User: Which surface of the DUF4468 domain-containing protein from Acinetobacter modestus does this 76-residue minibinder cover?

Target: MSNFQKAILICITTLSISACNNPFKNKFEAEFCWAESAKKSEYDVIKQNIDLFAVNAAKKYWTESGLEWTPTETEKVKKMLRYKITNHYVKAVSEDGNSISCGATVNVLINAGTEEKTALSTTSNMVFDLYKSENNTFTTIITENDLIKLKALMNIVSMNDALQNQASEYWNESSKN

Starting binder: NSEEVKKLLQELKEKAAQVYEKRILEKKDPDDIDSDLVDDLFDLFFFIAFIRPLVDDSEEAKKVLKKQIKKLDKFL

Folding the sequences together gives this model.
């Protein structure tokens, strides 16, 4: 059983939550799925979870090598990721108007330093559940399964790139010398 | 320097690919595959492709890369 599969079996879902103001106050309307507050909340939830995933991965190898991890390393890792969320749609509005499910396309760019064309890219359709909360706010949740899927896609694209680069570099080195 | 880090990263990629080929791809029975090794390689490929600029151009980067190269030798 892979560590990825073991993580699914062991990890009791801790849902990611972001609270923002609800401009509709009493009930969600379908148009809320492309409201700026909903988009921002979705962006923040994705960024929080995937930044942490990347930081934990880098920290593993850093500390294993006897190096101290500081906030500087954390910020360097976060700068290698960019997130785009597009194609917002309504999946469902609850009958009481107290929750709404919004779908979107989430694109993660990995190693996106200063040259976007060299970045690795993966894309996943994700569903965000938004719930009315106290004080005219809302809370945004994505499921652990959607997060696991996105993390797996990031790992797959990274593995494929590394294997393809190895083959290409071999042929290029042979032809140059 | 930048060139030495590039060479170490290239060596790490090559060894990881050799381990993947030898210990994963060449196995005919999925039950003979070491799942812990699969996970370790998966994480390593993520590190190589995702975090490469983090380790560029520093003595810390060289130390991390050399450590990982040495770990892979035990599987070859």
């Amino acid at each position: 059983m892979s560590n990825f599969q073991k993580a699914i079996l062991i990890c009791i879902t801790t849902l990611s939550i972001s609270a923002c103001n609800n401009p509709f106050k009493n009930k969600f309307e379908a148009e809320f799925c492309w409201a700026e507050s909903a988009k921002k909340s979705e962006y923040d939830v994705i960024k929080q979870n995937i930044d942490l995933f990347a930081v934990n991965a880098a920290k593993k190898y850093w500390t294993e090598s006897g190096l101290e991890w500081t906030p500087t390393e954390t910020e360097k890792v976060k700068k290698m990721l960019r997130y785009k969320i597009t194609n917002h749609y309504v999946k469902a509005v609850s009958e009481d108007g107290n929750s709404i499910s919004c779908g979107a396309t989430v694109n993660v760019l990995i190693n996106a330093g200063t040259e976007e064309k060299t970045a690795l890219s993966t894309t996943s359709n994700m569903v965000f559940d938004l719930y009315k909360s106290e004080n005219n706010t809302f809370t945004t949740i994505i499921t652990e399964n959607d997060l696991i899927k996105l993390k797996a896609l990031m790992n797959i694209v990274s593995m494929n790139d590394a294997l393809q680069n190895q083959a290409s570099e071999y042929w290029n080195e042979s032809s140059k010398n | 320097n930048s060139e030495e880090v590039k060479k170490l990263l290239q060596e790490l990629k090559e060894k990881a690919a050799q381990v993947y080929e030898k210990r994963i791809l060449e196995k005919k029975d999925p039950d003979d595959i070491d799942s812990d090794l699969v996970d370790d390689l998966f994480d390593l490929f993520f590190f190589i492709a995702f975090i490469r600029p983090l380790v560029d151009d520093s003595e810390e980067a060289k130390k991390v890369l050399k450590k990982q190269i040495k770990k892979l030798d035990k599987f070859l």

Expert: Its three helices cover a mostly helical surface, where the target's aromatic and aliphatic side chains lie among charged and polar ones. All structures and outcomes here are computed, with no measured affinities behind them. Each trial modifies the best design so far, called the parent.

User: Trial 1 makes D39→P, F45→L and A49→G in helix 2. Is this a better binder than the parent?

Expert: No, it is predicted to be far poorer. In the parent, binder F45 lies against target S158, M159 and A162, binder A49 meets target S158, and binder D39 has no lasting contact. The variant cannot be placed reliably. Proline and glycine both tend to destabilize helices, a plausible cause.

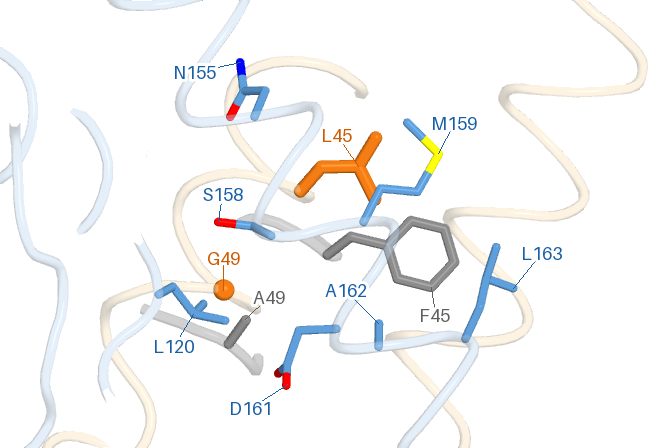
Binder F45→L and A49→G near target S158, M159 and A162, with old side chains gray, new ones orange and target residues blue. In every panel, a dashed line is a polar contact in that particular model; a bond that most other predictions lack is treated as absent in the text.

User: Are Q10→T and Y20→E, in helix 1, expected to enhance or reduce affinity?

Expert: They are expected to reduce it. Binder Q10's hydrogen bond to target E169 disappears. Binder Y20 covers target M159 and L163, whereas glutamate reaches only the methionine, and the binder shifts. A carboxylate probably suits that greasy patch poorly, though either substitution could be responsible.

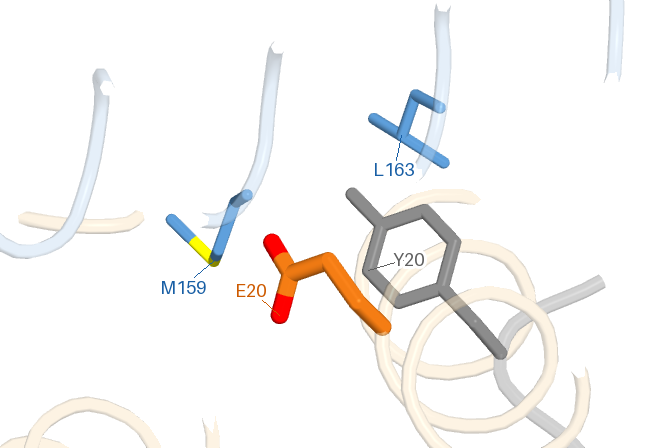
Binder Y20→E beside target M159 and L163.

User: Would L44→I and F50→Y in helix 2, with E60→W and K67→Y in helix 3, be a step backward?

Expert: Yes, predicted binding worsens greatly, and no dependable complex emerges. The parent's F50 sits among target A54, V77, L81 and I110, where an added hydroxyl may be costly to bury. The other substitutions alter residues touching target Y61, W62, E64 and L67, so the cause stays open.

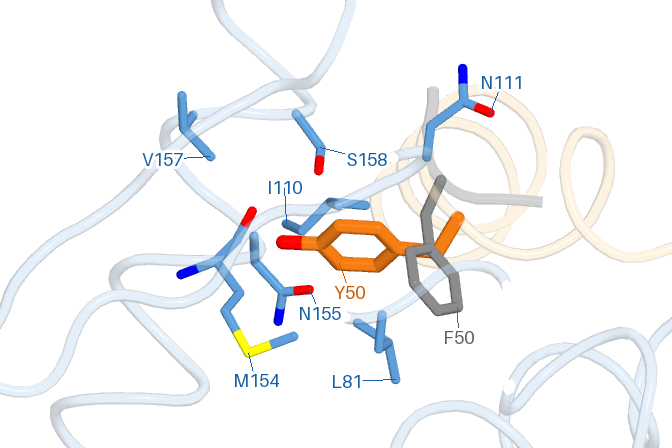
Binder F50→Y, overlaid on the parent's pose, near target L81, I110 and M154.

User: With K13→A in helix 1 and S35→T, D43→E and V55→I in helix 2, does the binder become less sticky?

Expert: Yes, it is modelled as less sticky. Binder E43 keeps the salt bridge to target K60, binder A13 settles against target A162, and binder positions 35 and 55 still lack steady partners. Elsewhere, binder D40 gains contacts, while binder A17 loses target Q166 and binder Y20 loses target L163. These mixed changes offer no clear explanation.

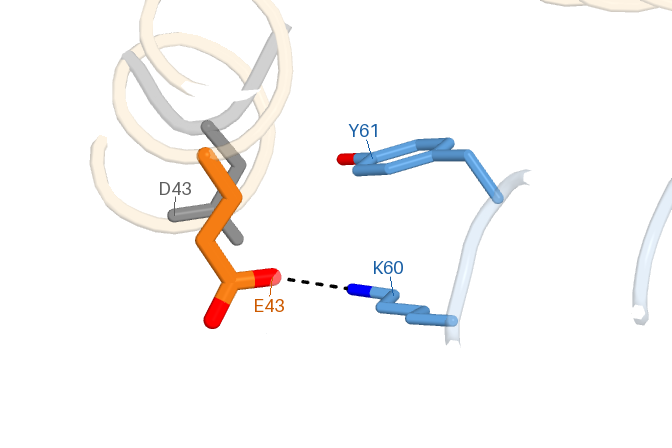
Binder D43→E beside target K60 and Y61.

User: Do S35→T, D43→F and A49→S, all in helix 2, make a better binder?

Expert: No, the prediction is a much poorer one, with no trustworthy placement. Phenylalanine cannot reproduce binder D43's salt bridge to target K60. That loss may matter, but the accompanying substitutions, including the serine facing target S158, prevent a firm assignment.

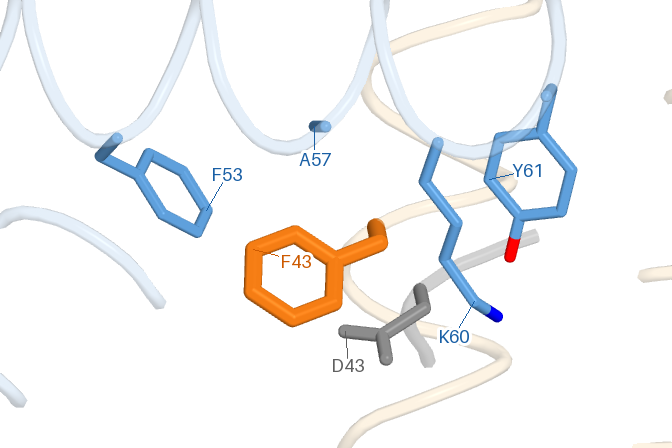
Binder D43→F near target F53, A57, K60 and Y61.

User: Trial 6 combines F42→Y, A49→K and F50→L in helix 2 with K67→N in helix 3. Enhancing or reducing?

Expert: It is expected to be strongly enhancing, and becomes the parent. Binder K49 reaches target L120 and forms a salt bridge with target D161, suggesting a good match for lysine's long stem and charged tip. Binder Y42 keeps target N155 and adds M159. Binder N67 hydrogen-bonds to target S65, replacing a bond to the backbone of target E64. Binder L50 retains only target A54 from phenylalanine's broader contacts. No substitution can be credited alone.

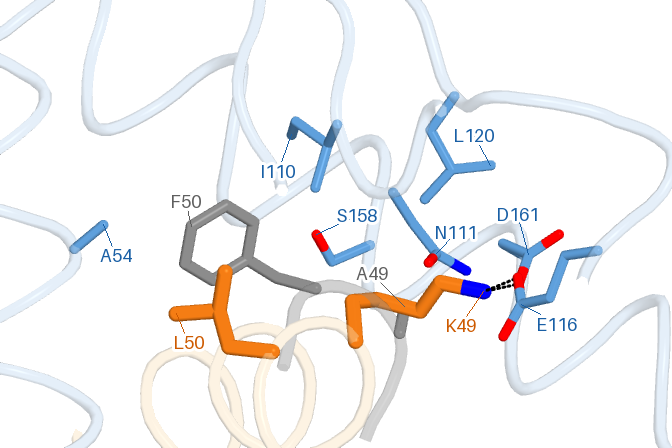
Binder F50→L and A49→K with target A54, I110, L120 and D161.

User: Would Q10→K and E14→Q in helix 1, plus F45→A, be a step backward?

Expert: No, they are a predicted step forward, and all carry into the new parent. Binder positions 10 and 14 only graze the target before and after. Binder A45 keeps target S158 and M159 but gives up A162. Meanwhile, binder A17 gains target A162 and L163, and binder E21 also reaches that leucine. Removing the ring may let helix 1 settle closer.

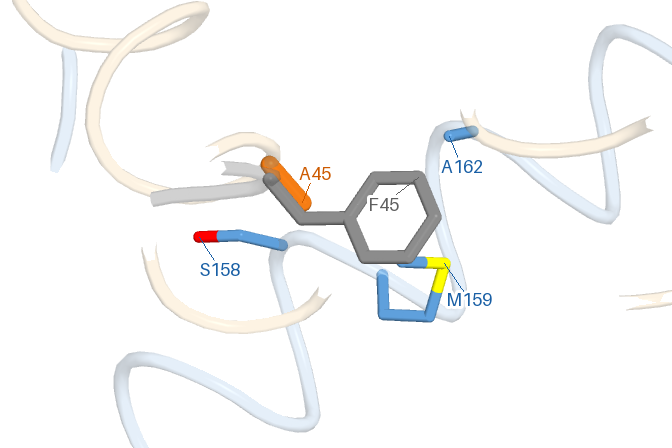
Binder F45→A beside target S158, M159 and A162.

User: Does the binder become less sticky with A17→L in helix 1 and D43→Y and F46→Q in helix 2?

Expert: Yes, far less sticky by prediction, and its position becomes uncertain. The parent's F46 occupies a hydrophobic pocket formed by target F53, A54, A57, I110 and M154, which polar glutamine probably fills badly. The charge facing target K60 also goes, and leucine may crowd binder A17's close fit.

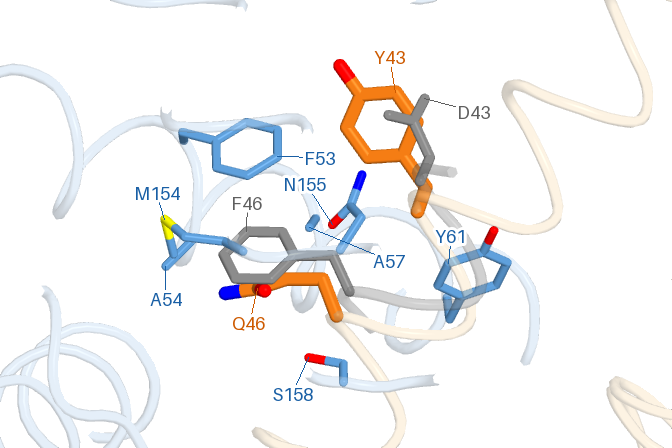
Binder F46→Q and D43→Y near target F53, A57, Y61 and M154.

User: Is the version with Q14→N, F47→Y and E60→V, one in each helix, better than the parent?

Expert: No, its computed binding is much poorer. Binder Y47 touches target A58 and Y61 just as phenylalanine does, binder N14 hydrogen-bonds to target Q166, and binder V60 adds target W62. These local contacts do not explain the drop. It may reflect losses elsewhere, including binder D43's salt bridge and helix 1 contacts with target A162 and L163.

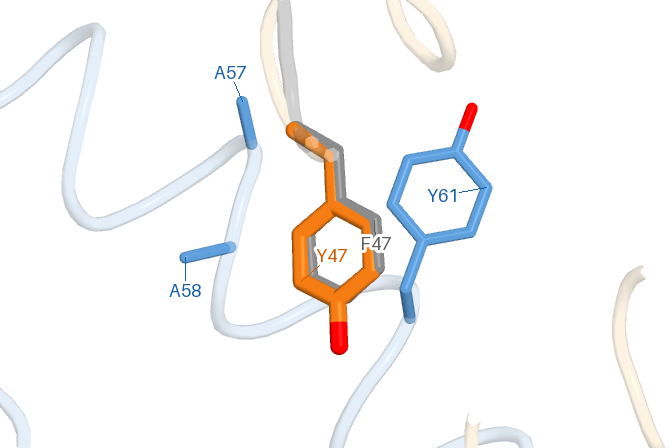
Binder F47→Y beside target A57, A58 and Y61.

User: Should K63→F, V64→H and Q68→M, in helix 3, raise or lower affinity?

Expert: They are expected to lower it sharply. The parent's V64 nestles among target Y61, W62, S65 and L67, while its K63 and Q68 hydrogen-bond to the target's S65 backbone and E64, respectively. The binder shifts, and none of the replacements holds a steady contact. This patch seems to suit a compact hydrophobic residue with polar neighbours.

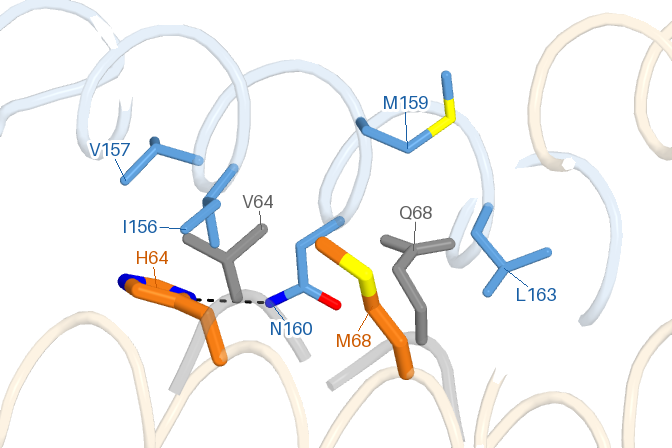
Binder V64→H and Q68→M, with the parent overlaid on the new pose, near target I156, M159 and L163.

User: Would L50→D and V64→D set the binder back?

Expert: Yes, modelled binding worsens severely, leaving no reliable arrangement. The parent's L50 rests on target A54, and its V64 on the patch around target W62. Both substitutions put charge into largely nonpolar surroundings, where shedding water is probably expensive.

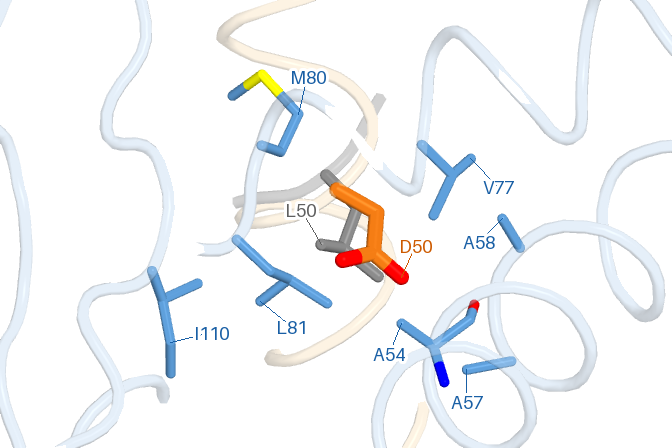
Binder L50→D, overlaid on the parent's pose, near target A54, V77, M80 and L81.

User: With F46→H, L50→I and N67→G, is it less sticky?

Expert: Yes, it is predicted to be far less sticky, without a convincing bound position. Histidine is more polar than binder F46, isoleucine changes the shape facing target A54, and glycine removes the side chain of binder N67, which hydrogen-bonds to target S65. Any of these could contribute.

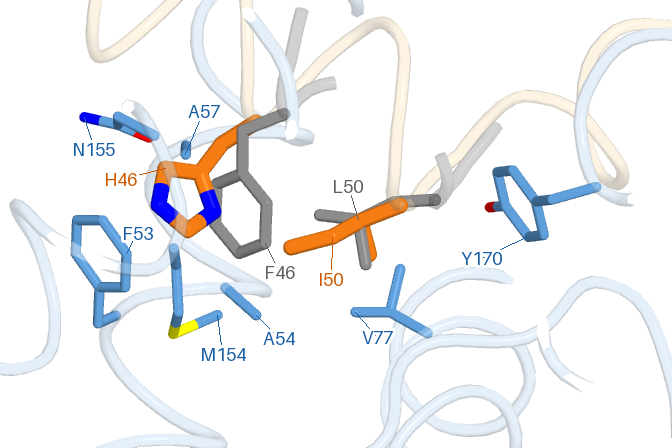
Binder F46→H and L50→I near target F53, A54, A57 and M154.

User: Trial 13 joins K13→R with L44→I and P53→G in helix 2. Is that a better binder?

Expert: No, the predictions put them about on par, so the parent stays. Binder R13 keeps target A162 and N165 but lacks lysine's salt bridge to target D161. Binder I44 still touches target Y61 without the backbone hydrogen bond, and binder G53 only brushes target K76 and M80, where proline sits snugly. A new hydrogen bond from binder E21 to target Y170 may help compensate.

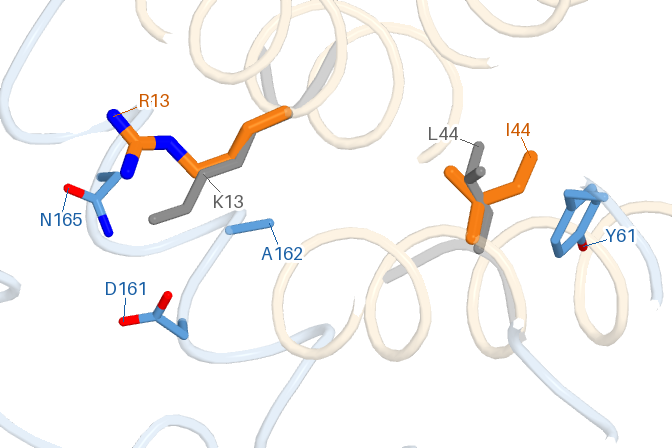
Binder K13→R and L44→I with target Y61, D161, A162 and N165.

User: Are F46→N and K49→T likely to enhance or reduce affinity?

Expert: A large reduction is expected. Binder N46 hydrogen-bonds to target N155 and S158 but abandons the hydrophobic pocket contacts. Binder T49 keeps target L120 while losing the salt bridge to target D161. The new hydrogen bonds apparently cannot repay the combined losses.

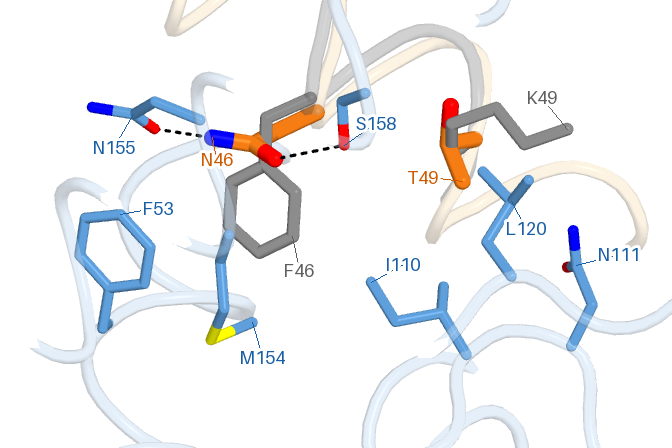
Binder F46→N and K49→T near target F53, L120, N155 and S158.

User: Would F46→Y and I51→R in helix 2, with K71→A in helix 3, be a step backward?

Expert: Yes, predicted binding is far worse, and the docking is unresolved. Tyrosine adds a hydroxyl to the ring in the nonpolar pocket, arginine puts charge where binder I51 meets target W62, and alanine cannot keep binder K71's salt bridge to target E64. Their effects cannot be separated.

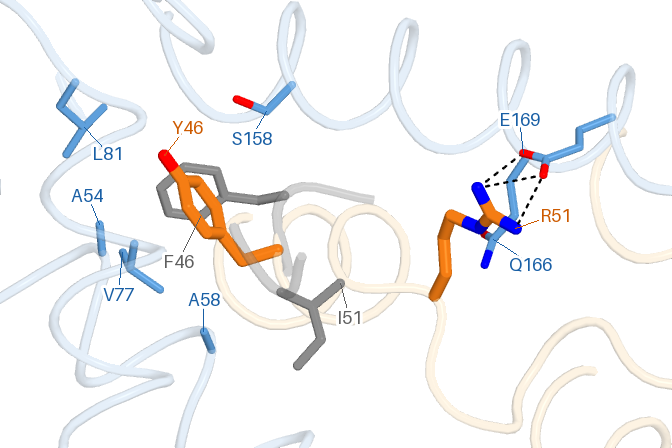
Binder F46→Y and I51→R with target A54, A58, V77 and L81.

User: Do K13→D, F46→H and V64→Q make it less sticky?

Expert: Yes, much less so in the prediction, which settles on no clear complex. Aspartate at binder position 13 could repel target D161, the lysine's partner, while the other substitutions make hydrophobic contact sites more polar.

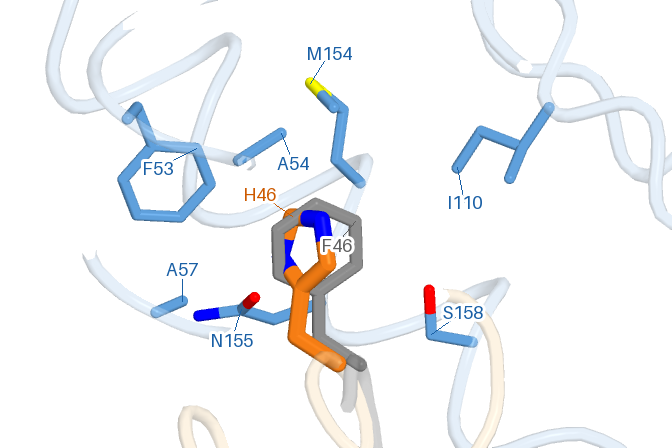
Binder F46→H among target F53, A54, A57, I110 and M154.

User: Does the version with K13→I and F47→R bind better than the parent?

Expert: No, it is predicted to bind far more poorly. Binder I13 keeps only target A162. Binder R47 hydrogen-bonds to target Y61 and the backbone of target A57, but brings positive charge close to target K60, whose salt bridge with binder D43 disappears. Repulsion and lost ion pairs plausibly outweigh the new bonds.

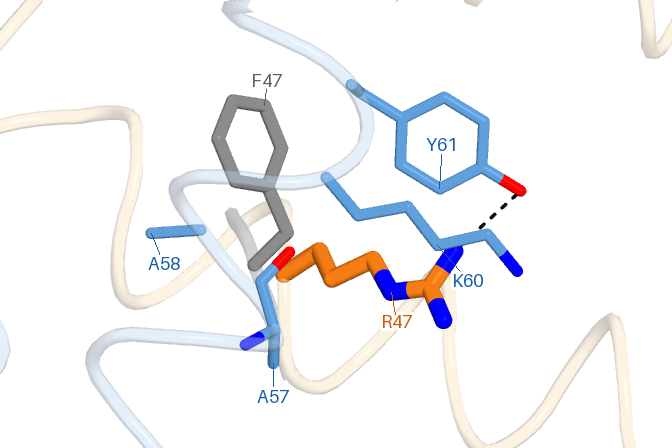
Binder F47→R beside target A57, A58, K60 and Y61.

User: Are K13→R and K71→R expected to be enhancing or reducing?

Expert: They are expected to enhance affinity, and both are kept. Binder R13 trades the salt bridge with target D161 for a hydrogen bond to target N165. Binder R71 loses the bridge to target E64 and merely skims target Y61. New hydrogen bonds from binder E21 to target Y170 and binder D40 to target Y61 may help. However, K13→R also appears in trial 13 without a net gain, so the contacts explain this only partly.

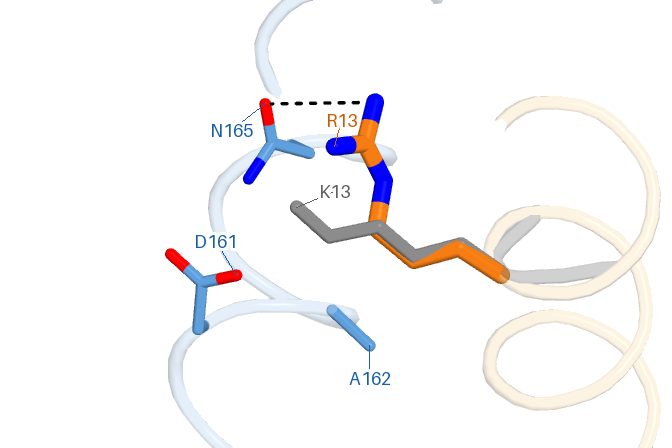
Binder K13→R beside target D161, A162 and N165.

User: Which design is best overall?

Expert: The one from trial 18, which has a confidently modelled interface and is predicted to bind far better than the start. It carries Q10→K, K13→R, E14→Q, F42→Y, F45→A, A49→K, F50→L, K67→N and K71→R.

Final binder: NSEEVKKLLKELRQKAAQVYEKRILEKKDPDDIDSDLVDDLYDLAFFIKLIRPLVDDSEEAKKVLKNQIKRLDKFL

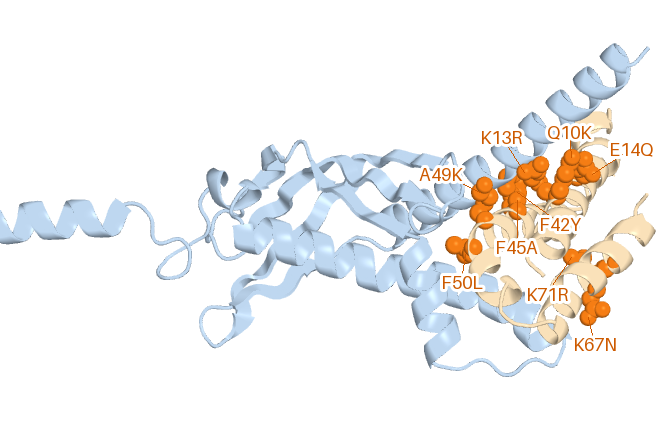
The final complex, with the target pale blue, the binder pale orange and side chains that differ from the start as orange spheres.

User: What does this target want from a binder?

Expert: The predictions favor a hydrophobic centre: binder F46 in the pocket by target F53 and M154, binder L44 and F47 against target Y61, binder L50 on target A54, and binder I51, L54 and V64 around target W62. Alongside it, they favor small residues at binder positions 17 and 45, with binder Y20 covering target M159 and L163.

Around that centre, they favor matched polar partners: binder D43 with target K60, binder K49 with target D161, and hydrogen bonds from binder R13, N67 and Q68 to target N165, S65 and E64, respectively.

They disfavor polar or charged replacements at binder positions 46, 47, 50 and 64, positive charge beside target K60, and probably proline at binder position 39. Because every trial changes several residues, these preferences are inferred from combinations. The most consistent is to keep binder F46, since every variant replacing it is predicted to bind far worse.